The target is a winged helix domain-containing protein from Chloroflexota, annotated as LACTB2, and the sequence used here may be just one domain of it.

Target sequence: MVAGHGEIYTATEKADAAIEYTIERLESILEGIREALDDGKARTAGEVLKIVADAQGVQIQALPQYVLYNTTVQSALSTLYQRGEIYPLFQDNSLAWSRSQ

The site is mostly helical. Its main stretch carries target residues E24, E27, E31 and E35, making it strongly acidic, with S28, G32 and R34 among them. Target V52 and A55 offer a little nonpolar surface nearby, and D39 lies in an adjoining loop.

The binder is a nanobody, numbered sequentially along its chain rather than by an antibody scheme.

Starting binder: EVQLVESGGGLVQPGGSLRLSCAASGRTFLIIAMGWYRQAPGKGRELVAGIKRFTGRTGYADSVKGRFTISRDNAKNTLYLQMNSLRPEDTAVYYCAFLRKGYSLGGPGDYYYWGQGTLVTVSS

Predicted starting complex, target first:
């Protein structure tokens, strides 16, 4: 490996790999939400979060960690809603998400 | 890339039990389902049991319902098949399979990773 050329090539490969890793993680969260709602049962964001976090091996042990993870899940839910894949269901001032309606 | 290694096959008498294991390694972010398939001599490969990655919801071929149980251990990245009340017609090579979801914006479609298989023989 030529140091200058190899370093530039390696930096580009690392950047591409990091982008692909991020894309795959986001796609995984979207798939997790789709699956969590596939059985016809409406679920709250908290229920969906637990399903996805458990499957990804995420251990939430502090409030800042929860806030960050919840923000990610809420953004993914919003994405699926904007794409017309899930719908809100309101009952008793509670919001649940569903694949139906 | 995902690599799958099955183990736990062998010779067992009718009515016996076996537990198959499938150790997975590699990047599993887009794995959405895992399962066991089997192929008897002269027959096609058939789905035996599947489990959804996120919910753990399971499904079974009618021929094995009530006798076989699929499960997974996320910490060990291992898939299991508990086979009870084995019958001669369960004789087959058993394969572990992991289904990778394709990207929604192009690239390869959905595809399976397969192990090399483990032989189960049920005979007197």
């Amino acid at each position: 490996m030529v140091a200058g050329h190899g370093e530039i090539y390696t930096a580009t490969e690392k950047a591409d790999a990091a982008i692909e890793y991020t894309i795959e993680r986001l796609e995984s969260i979207l798939e997790g939400i789709r699956e969590a709602l596939d059985d016809g049962k409406a679920r709250t964001a908290g229920e969906v979060l637990k399903i996805v976090a458990d499957a990804q091996g995420v251990q939430i042990q502090a409030l800042p960690q929860y806030v960050l993870y919840n923000t990610t899940v809420q953004s993914a839910l919003s994405t699926l809603y904007q794409r017309g894949e899930i719908y809100p269901l309101f009952q008793d001032n509670s919001l649940a998400w569903s694949r139906s309606q | 890339e995902v690599q799958l290694v099955e183990s736990g096959g062998g010779l067992v008498q009718p009515g016996g039990s076996l537990r198959l294991s499938c150790a997975a390694s590699g990047r599993t972010f887009l794995i959405i389902a895992m399962g066991w398939y089997r192929q008897a001599p002269g027959k096609g490969r058939e789905l035996v049991a599947g489990i959804k990655r996120f919910t753990g919801r399971t499904g079974y071929a009618d021929s094995v319902k009530g006798r076989f149980t699929i499960s997974r251990d996320n910490a060990k990245n291992t898939l299991y098949l508990q086979m009870n009340s084995l019958r001669p017609e369960d004789t087959a090579v058993y394969y572990c399979a992991f289904l990778r979801k394709g990207y929604s914006l192009g690239g390869p479609g959905d595809y399976y990773y397969w192990g090399q298989g483990t032989l189960v023989t049920v005979s007197s």

Its three binding loops all reach the target: CDR1 around position 30, CDR2 around 54 and CDR3 from about 100. Each variant is compared with the baseline, the best design up to that point. All structures and binding outcomes here are computed predictions, not measurements.

## Variant 1: I32L, T55F

With I32L and T55F in place, the binder is predicted to fall far short of the baseline. Binder I32 in CDR1 rests against target E31, while T55 in CDR2 hydrogen bonds to target E35 through both backbone and side chain. The variant has no reliable pose. Phenylalanine lacks threonine's hydroxyl, a plausible cost, though the leucine may also matter.

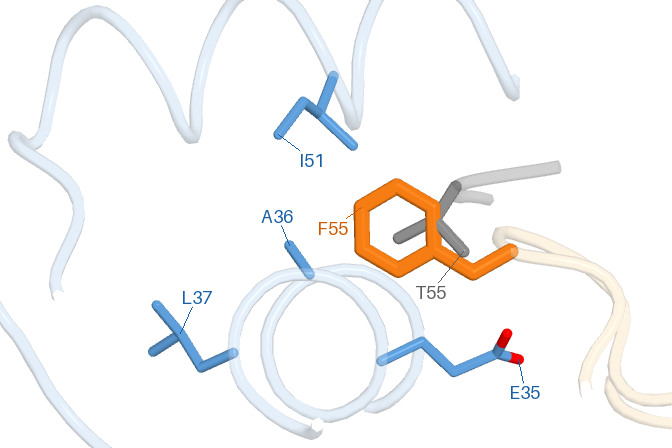
Binder T55F near target E35, A36 and I51, with the old side chain gray, the new one orange and target residues blue. Here and below, any dashes link polar atoms that lie close in one sampled model; the text counts only contacts that most of the models share.

## Variant 2: F29V, I32V

In the model, the F29V, I32V variant looks like a better binder than the baseline. In CDR1, V29 gives up phenylalanine's contacts with target Y21 and R25 but still touches E24 and keeps the backbone hydrogen bond to S28. V32 still meets target E31. Smaller side chains may let the binder settle differently, since its Y103 and S104 gain contacts with target E27 while its L30 loses one. Both valines carry forward.

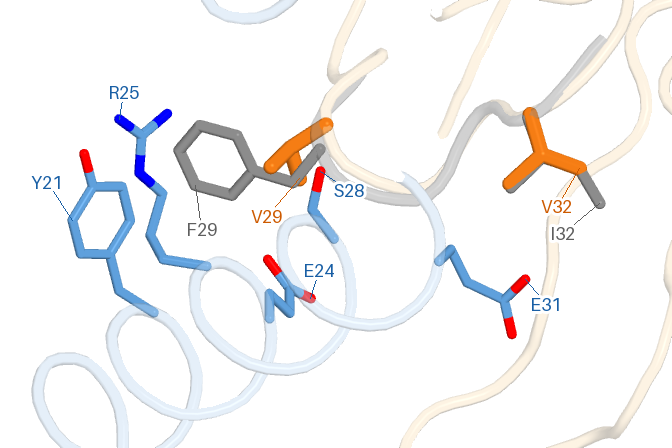
F29V and I32V beside target Y21, E24, R25, S28 and E31.

## Variant 3: V29G, V32D, T55I, S104G

Predicted binding strength with V29G, V32D, T55I and S104G is far lower than for the baseline. No dependable pose emerges, and there are several suspects. The glycines remove side chains that meet target E24 and E27, isoleucine lacks the hydroxyl that binds target E35, and aspartate puts negative charge where valine touches target E31.

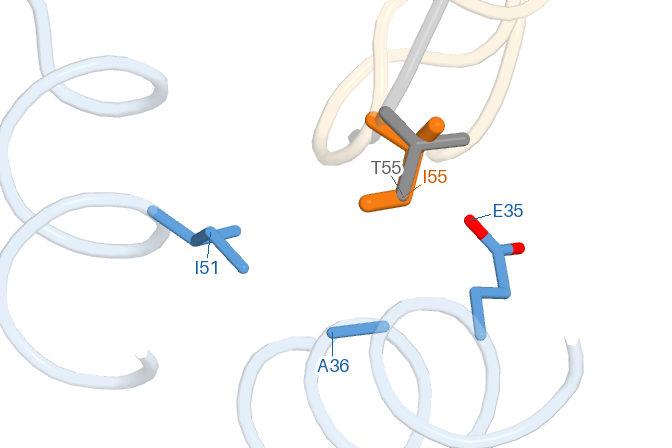
T55I with target E35, A36 and I51.

## Variant 4: R27H, L30F

Modeled here are R27H and L30F, which appear to impair binding severely. Both sit in CDR1. Binder R27 forms a salt bridge with target E24, whereas the shorter, mostly neutral histidine makes no lasting contact. F30 only grazes target E24 and S28, where leucine sat against E24, and binder V29 loses its hydrogen bond to S28. Either substitution could be loosening the loop.

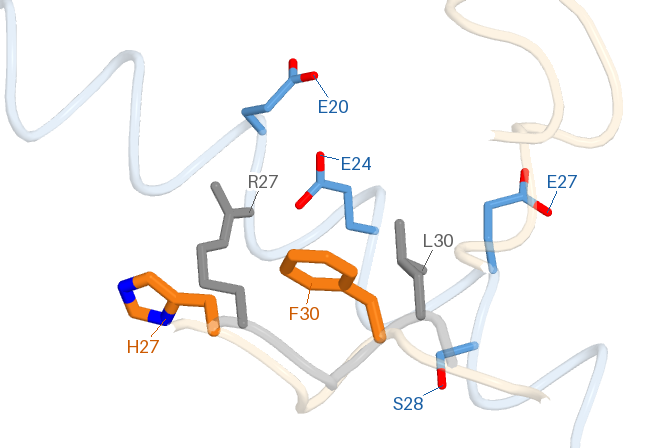
R27H and L30F near target E20, E24, E27 and S28.

## Variant 5: L30F, F54V, R57P, L105I

L30F, F54V, R57P and L105I together give what is predicted to be a much poorer binder. In the baseline's CDR2, F54 spans target E31, G32, E35, V52 and A55, and R57 forms salt bridges with target D38 and D39. Binder L30 touches target E24, while L105 has no steady partner. The model cannot place the variant with confidence, perhaps because valine covers less surface and proline removes a useful charge.

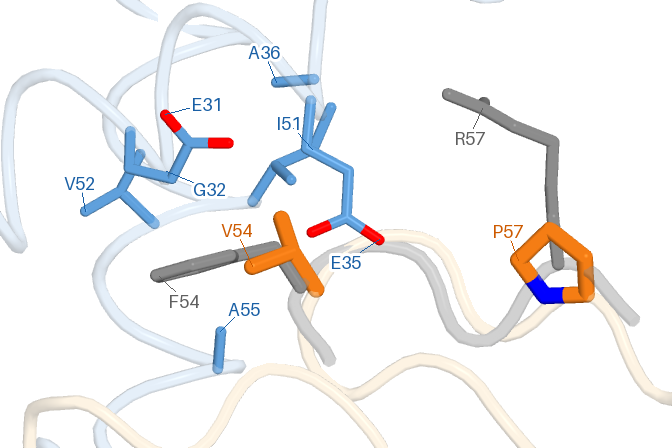
F54V and R57P with target E31, G32, E35, V52 and A55.

## Variant 6: G102R, Y103R, S104N, Y111T

With G102R, Y103R, S104N and Y111T in CDR3, the binder is expected to outbind the baseline. Y103 lies against target I23, E24 and E27, whereas R103 forms a salt bridge with target E31 and a backbone hydrogen bond to E27, despite approaching the positive R34. N104 retains a backbone hydrogen bond to target E27, R102 brushes E24 and E27, and position 111 stays clear of the target. Added positive charge plausibly suits this acidic helix, though no single substitution can take the credit. All four enter the baseline.

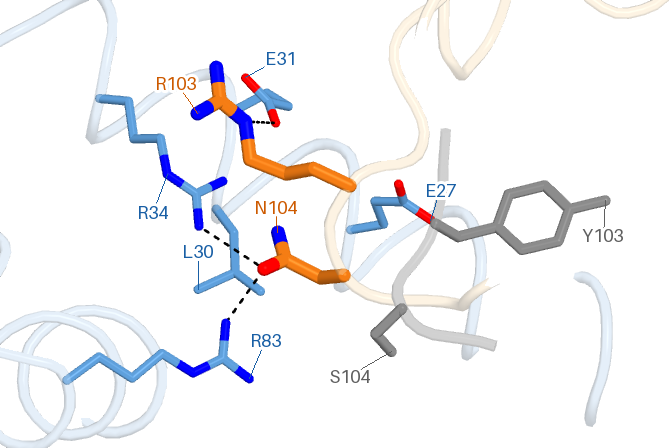
Y103R and S104N near target E27, E31 and R34, with the old binder overlaid on the new pose.

## Variant 7: T55K, K101T

The T55K, K101T variant looks like a far worse binder in the prediction, which finds no convincing pose. Lysine might seem a natural partner for target E35, but it may not reproduce threonine's short-range hydrogen bonding. In CDR3, K101T also removes a long, positive side chain from target E31.

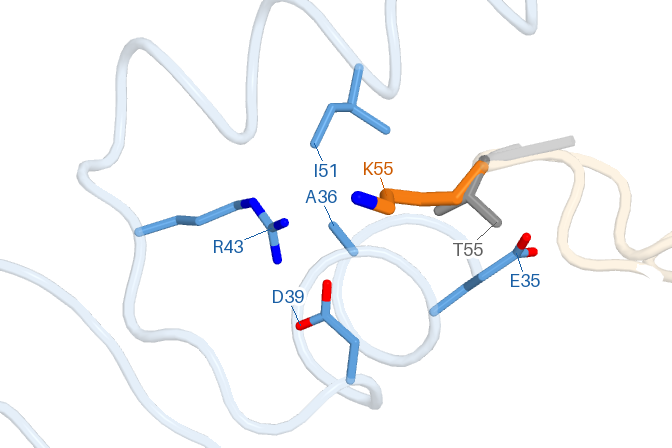
T55K beside target E35, D39 and R43.

## Variant 8: L30Y, T55H

Computed binding strength for L30Y with T55H is far below the baseline's, and the pose is uncertain. Both put rings where smaller residues make contacts: binder L30 with target E24 and E27, and T55 with target E35. Histidine can hydrogen bond, but its geometry may not suit this spot.

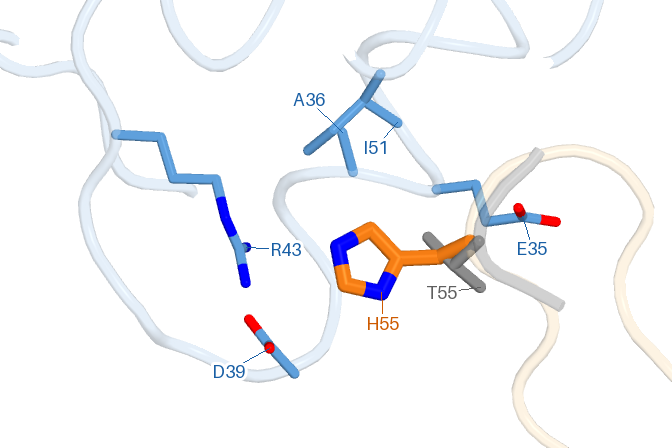
T55H beside target E35, D39 and R43.

## Variant 9: R53N, R103L

The model indicates that R53N with R103L greatly weakens binding, leaving no trustworthy pose. Binder R53 in CDR2 only skims the target, whereas R103 holds a salt bridge to target E31. Leucine cannot replace that bridge, making it the likelier culprit, although both substitutions remove positive charge.

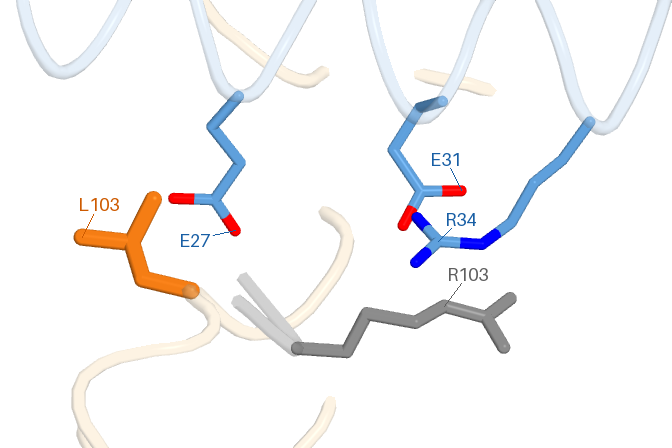
R103L near target E27, E31 and R34, with the variant overlaid on the earlier design's pose.

## Variant 10: L30G, N104I

L30G and N104I yield a binder predicted to be much poorer than the baseline, again without a settled pose. Glycine removes the side chain that touches target E24 and E27. Binder N104 bonds to target E27 through its backbone, which isoleucine could also do, so any harm there may come from shape or lost polarity.

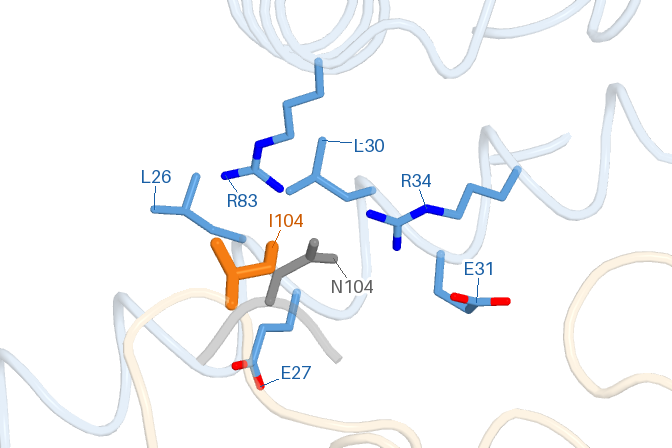
N104I among target E27, E31, R34 and R83.

## Variant 11: V29D, R57G, N104S, T111S

With V29D, R57G, N104S and T111S, the modeled binder underperforms the baseline by a wide margin. D29 brings negative charge close to target E24, and G57 loses arginine's salt bridge to target D39. S104 still hydrogen bonds to target E27, and S111 makes no steady contact. Binder F54 and R103 also stop packing against target E31. Both charge changes plausibly work against an acidic site.

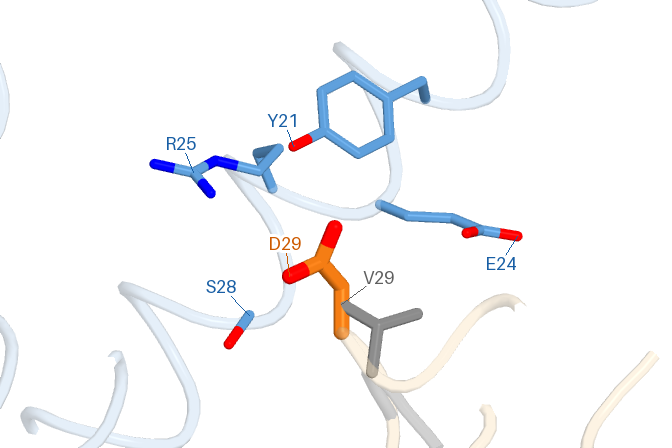
V29D with target Y21, E24, R25 and S28.

## Variant 12: K101R

The K101R variant looks like a better binder than the baseline in the prediction. Lysine and arginine both lie against target E31, and binder R103 and L105 each lose a contact, so the contacts do not explain the gain. Arginine's broad, flat charged group may simply suit the glutamate better. K101R carries forward.

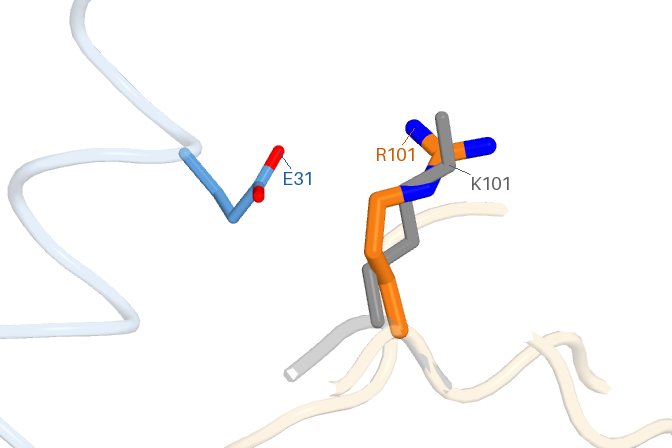
K101R next to target E31.

## Variant 13: V29A

Predicted binding strength for V29A is lower than for the baseline. Alanine keeps both the contact with target E24 and the backbone hydrogen bond to S28. Elsewhere, binder R27 gains a salt bridge to target E20, and N104 no longer packs against target E27. These shifts give no clear explanation, but valine may fill the space better.

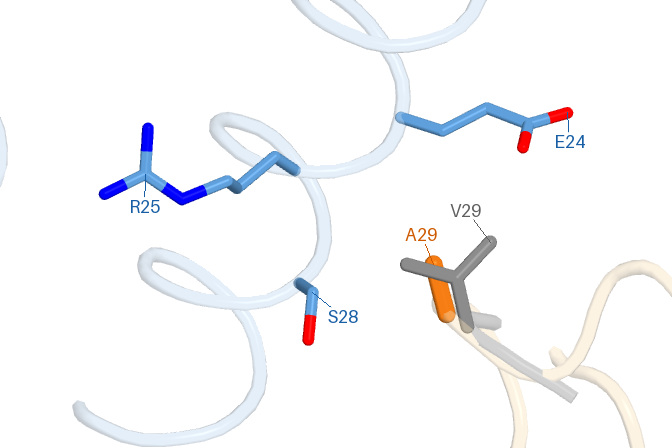
V29A with target E24, R25 and S28.

## Variant 14: R53N, N104W

Modeled together, R53N and N104W appear to impair binding badly. Position 53 remains marginal to the interface. W104 spreads across target I23, E24 and E27 but loses asparagine's hydrogen bond to E27. Binder R103 also loses its salt bridge to target E31, and V29 its bond to S28, suggesting that the bulky ring displaces useful polar contacts.

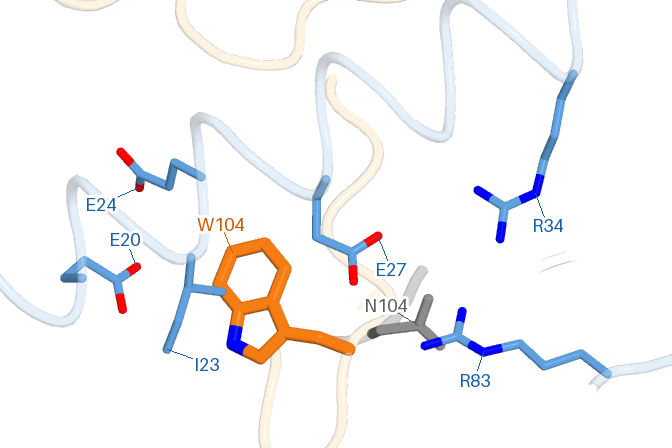
N104W among target I23, E24, E27 and R34.

## Variant 15: F54M

F54M alone gives a binder predicted to be far poorer than the baseline, with no reliable pose. Binder F54 covers target G32 and reaches E31, E35, V52 and A55. Glycine's lack of a side chain leaves room for a flat ring, and flexible methionine, though also hydrophobic, probably cannot fill that space as well.

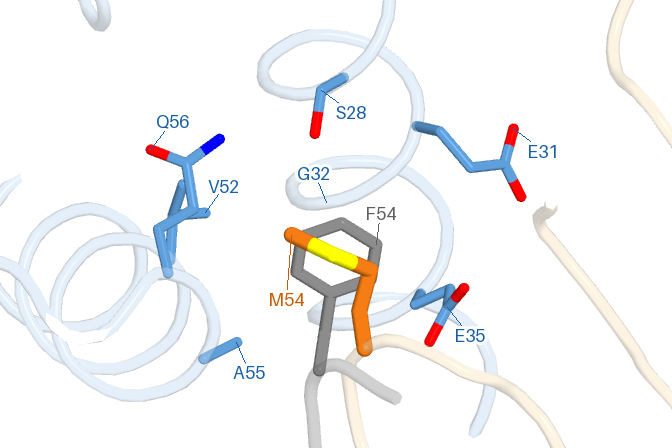
F54M with target E31, G32, E35, V52 and A55.

## Variant 16: R103L

With only R103L in place, the binder is predicted to fall well short of the baseline. Arginine's salt bridge to target E31 and its packing against E31 and R34 disappear, and leucine merely brushes target E27. Tested alone, the substitution supports the suspicion from variant 9: the bridge seems to outweigh any repulsion from target R34.

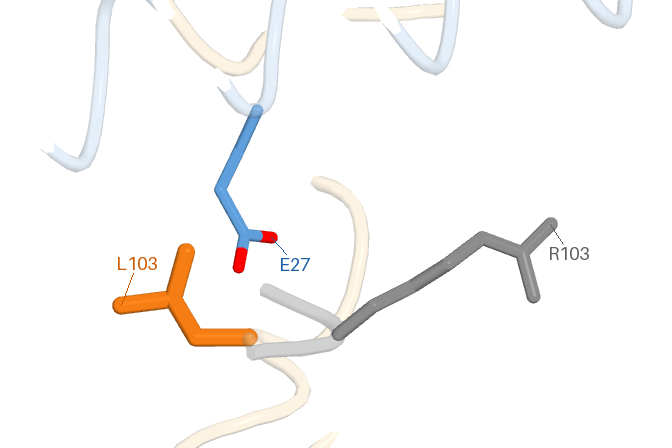
R103L near target E27, with the old binder overlaid on the new pose.

## Variant 17: V29T, G56L, N104G, L105F

The V29T, G56L, N104G, L105F variant looks like a worse binder than the baseline in the model. T29 preserves valine's contacts, and L56, like glycine, hardly meets target E35. G104 and F105 both lose their predecessors' hold on target E27, the most apparent reason for the decline.

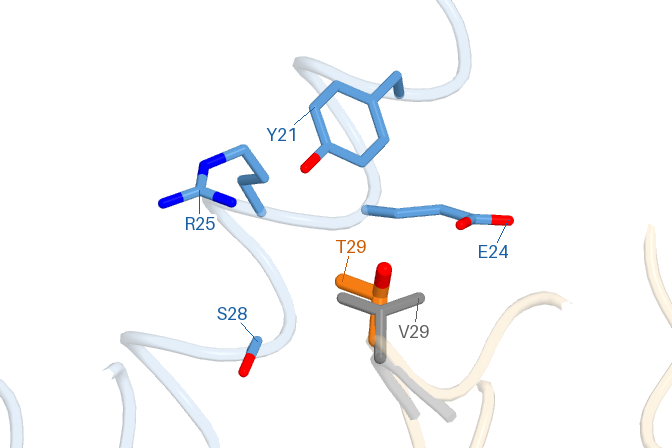
V29T with target Y21, E24, R25 and S28.

## What the predictions favor

The best design is variant 12, which carries F29V, I32V, K101R, G102R, Y103R, S104N and Y111T. It is predicted to bind far better than the starting nanobody, with a confidently modeled interface.

Final binder: EVQLVESGGGLVQPGGSLRLSCAASGRTVLIVAMGWYRQAPGKGRELVAGIKRFTGRTGYADSVKGRFTISRDNAKNTLYLQMNSLRPEDTAVYYCAFLRRRRNLGGPGDTYYWGQGTLVTVSS

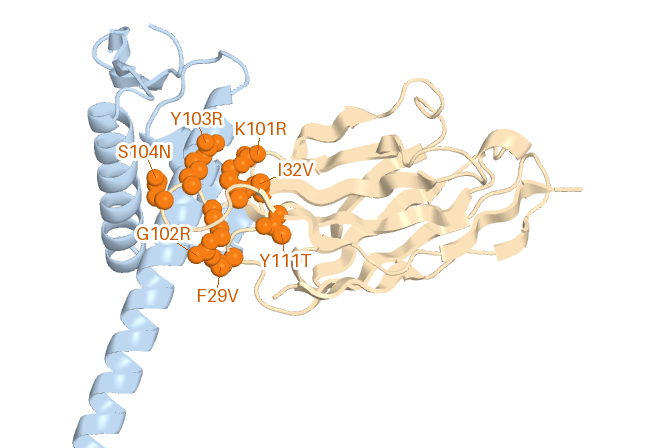
The final complex, with the target pale blue, the binder pale orange and side chains that differ from the start as orange spheres.

The predictions favor positive side chains that reach the target's acidic residues: binder R27 to E24, R57 to D39, and R101 and R103 to E31. They also favor the aromatic F54 over target G32, V52 and A55, and a compact valine at binder position 29. Single substitutions support the choices at 29, 54, 101 and 103.

The remaining evidence comes from combined substitutions and is less certain. It favors V32 against target E31, the hydroxyl of T55 at target E35, and a small polar residue at binder position 104, with L105 alongside, at target E27. The changes to avoid are acidic residues in CDR1, loss of the arginine salt bridges, replacement of F54, rings or glycine at 30, and bulky side chains at 55 or 104.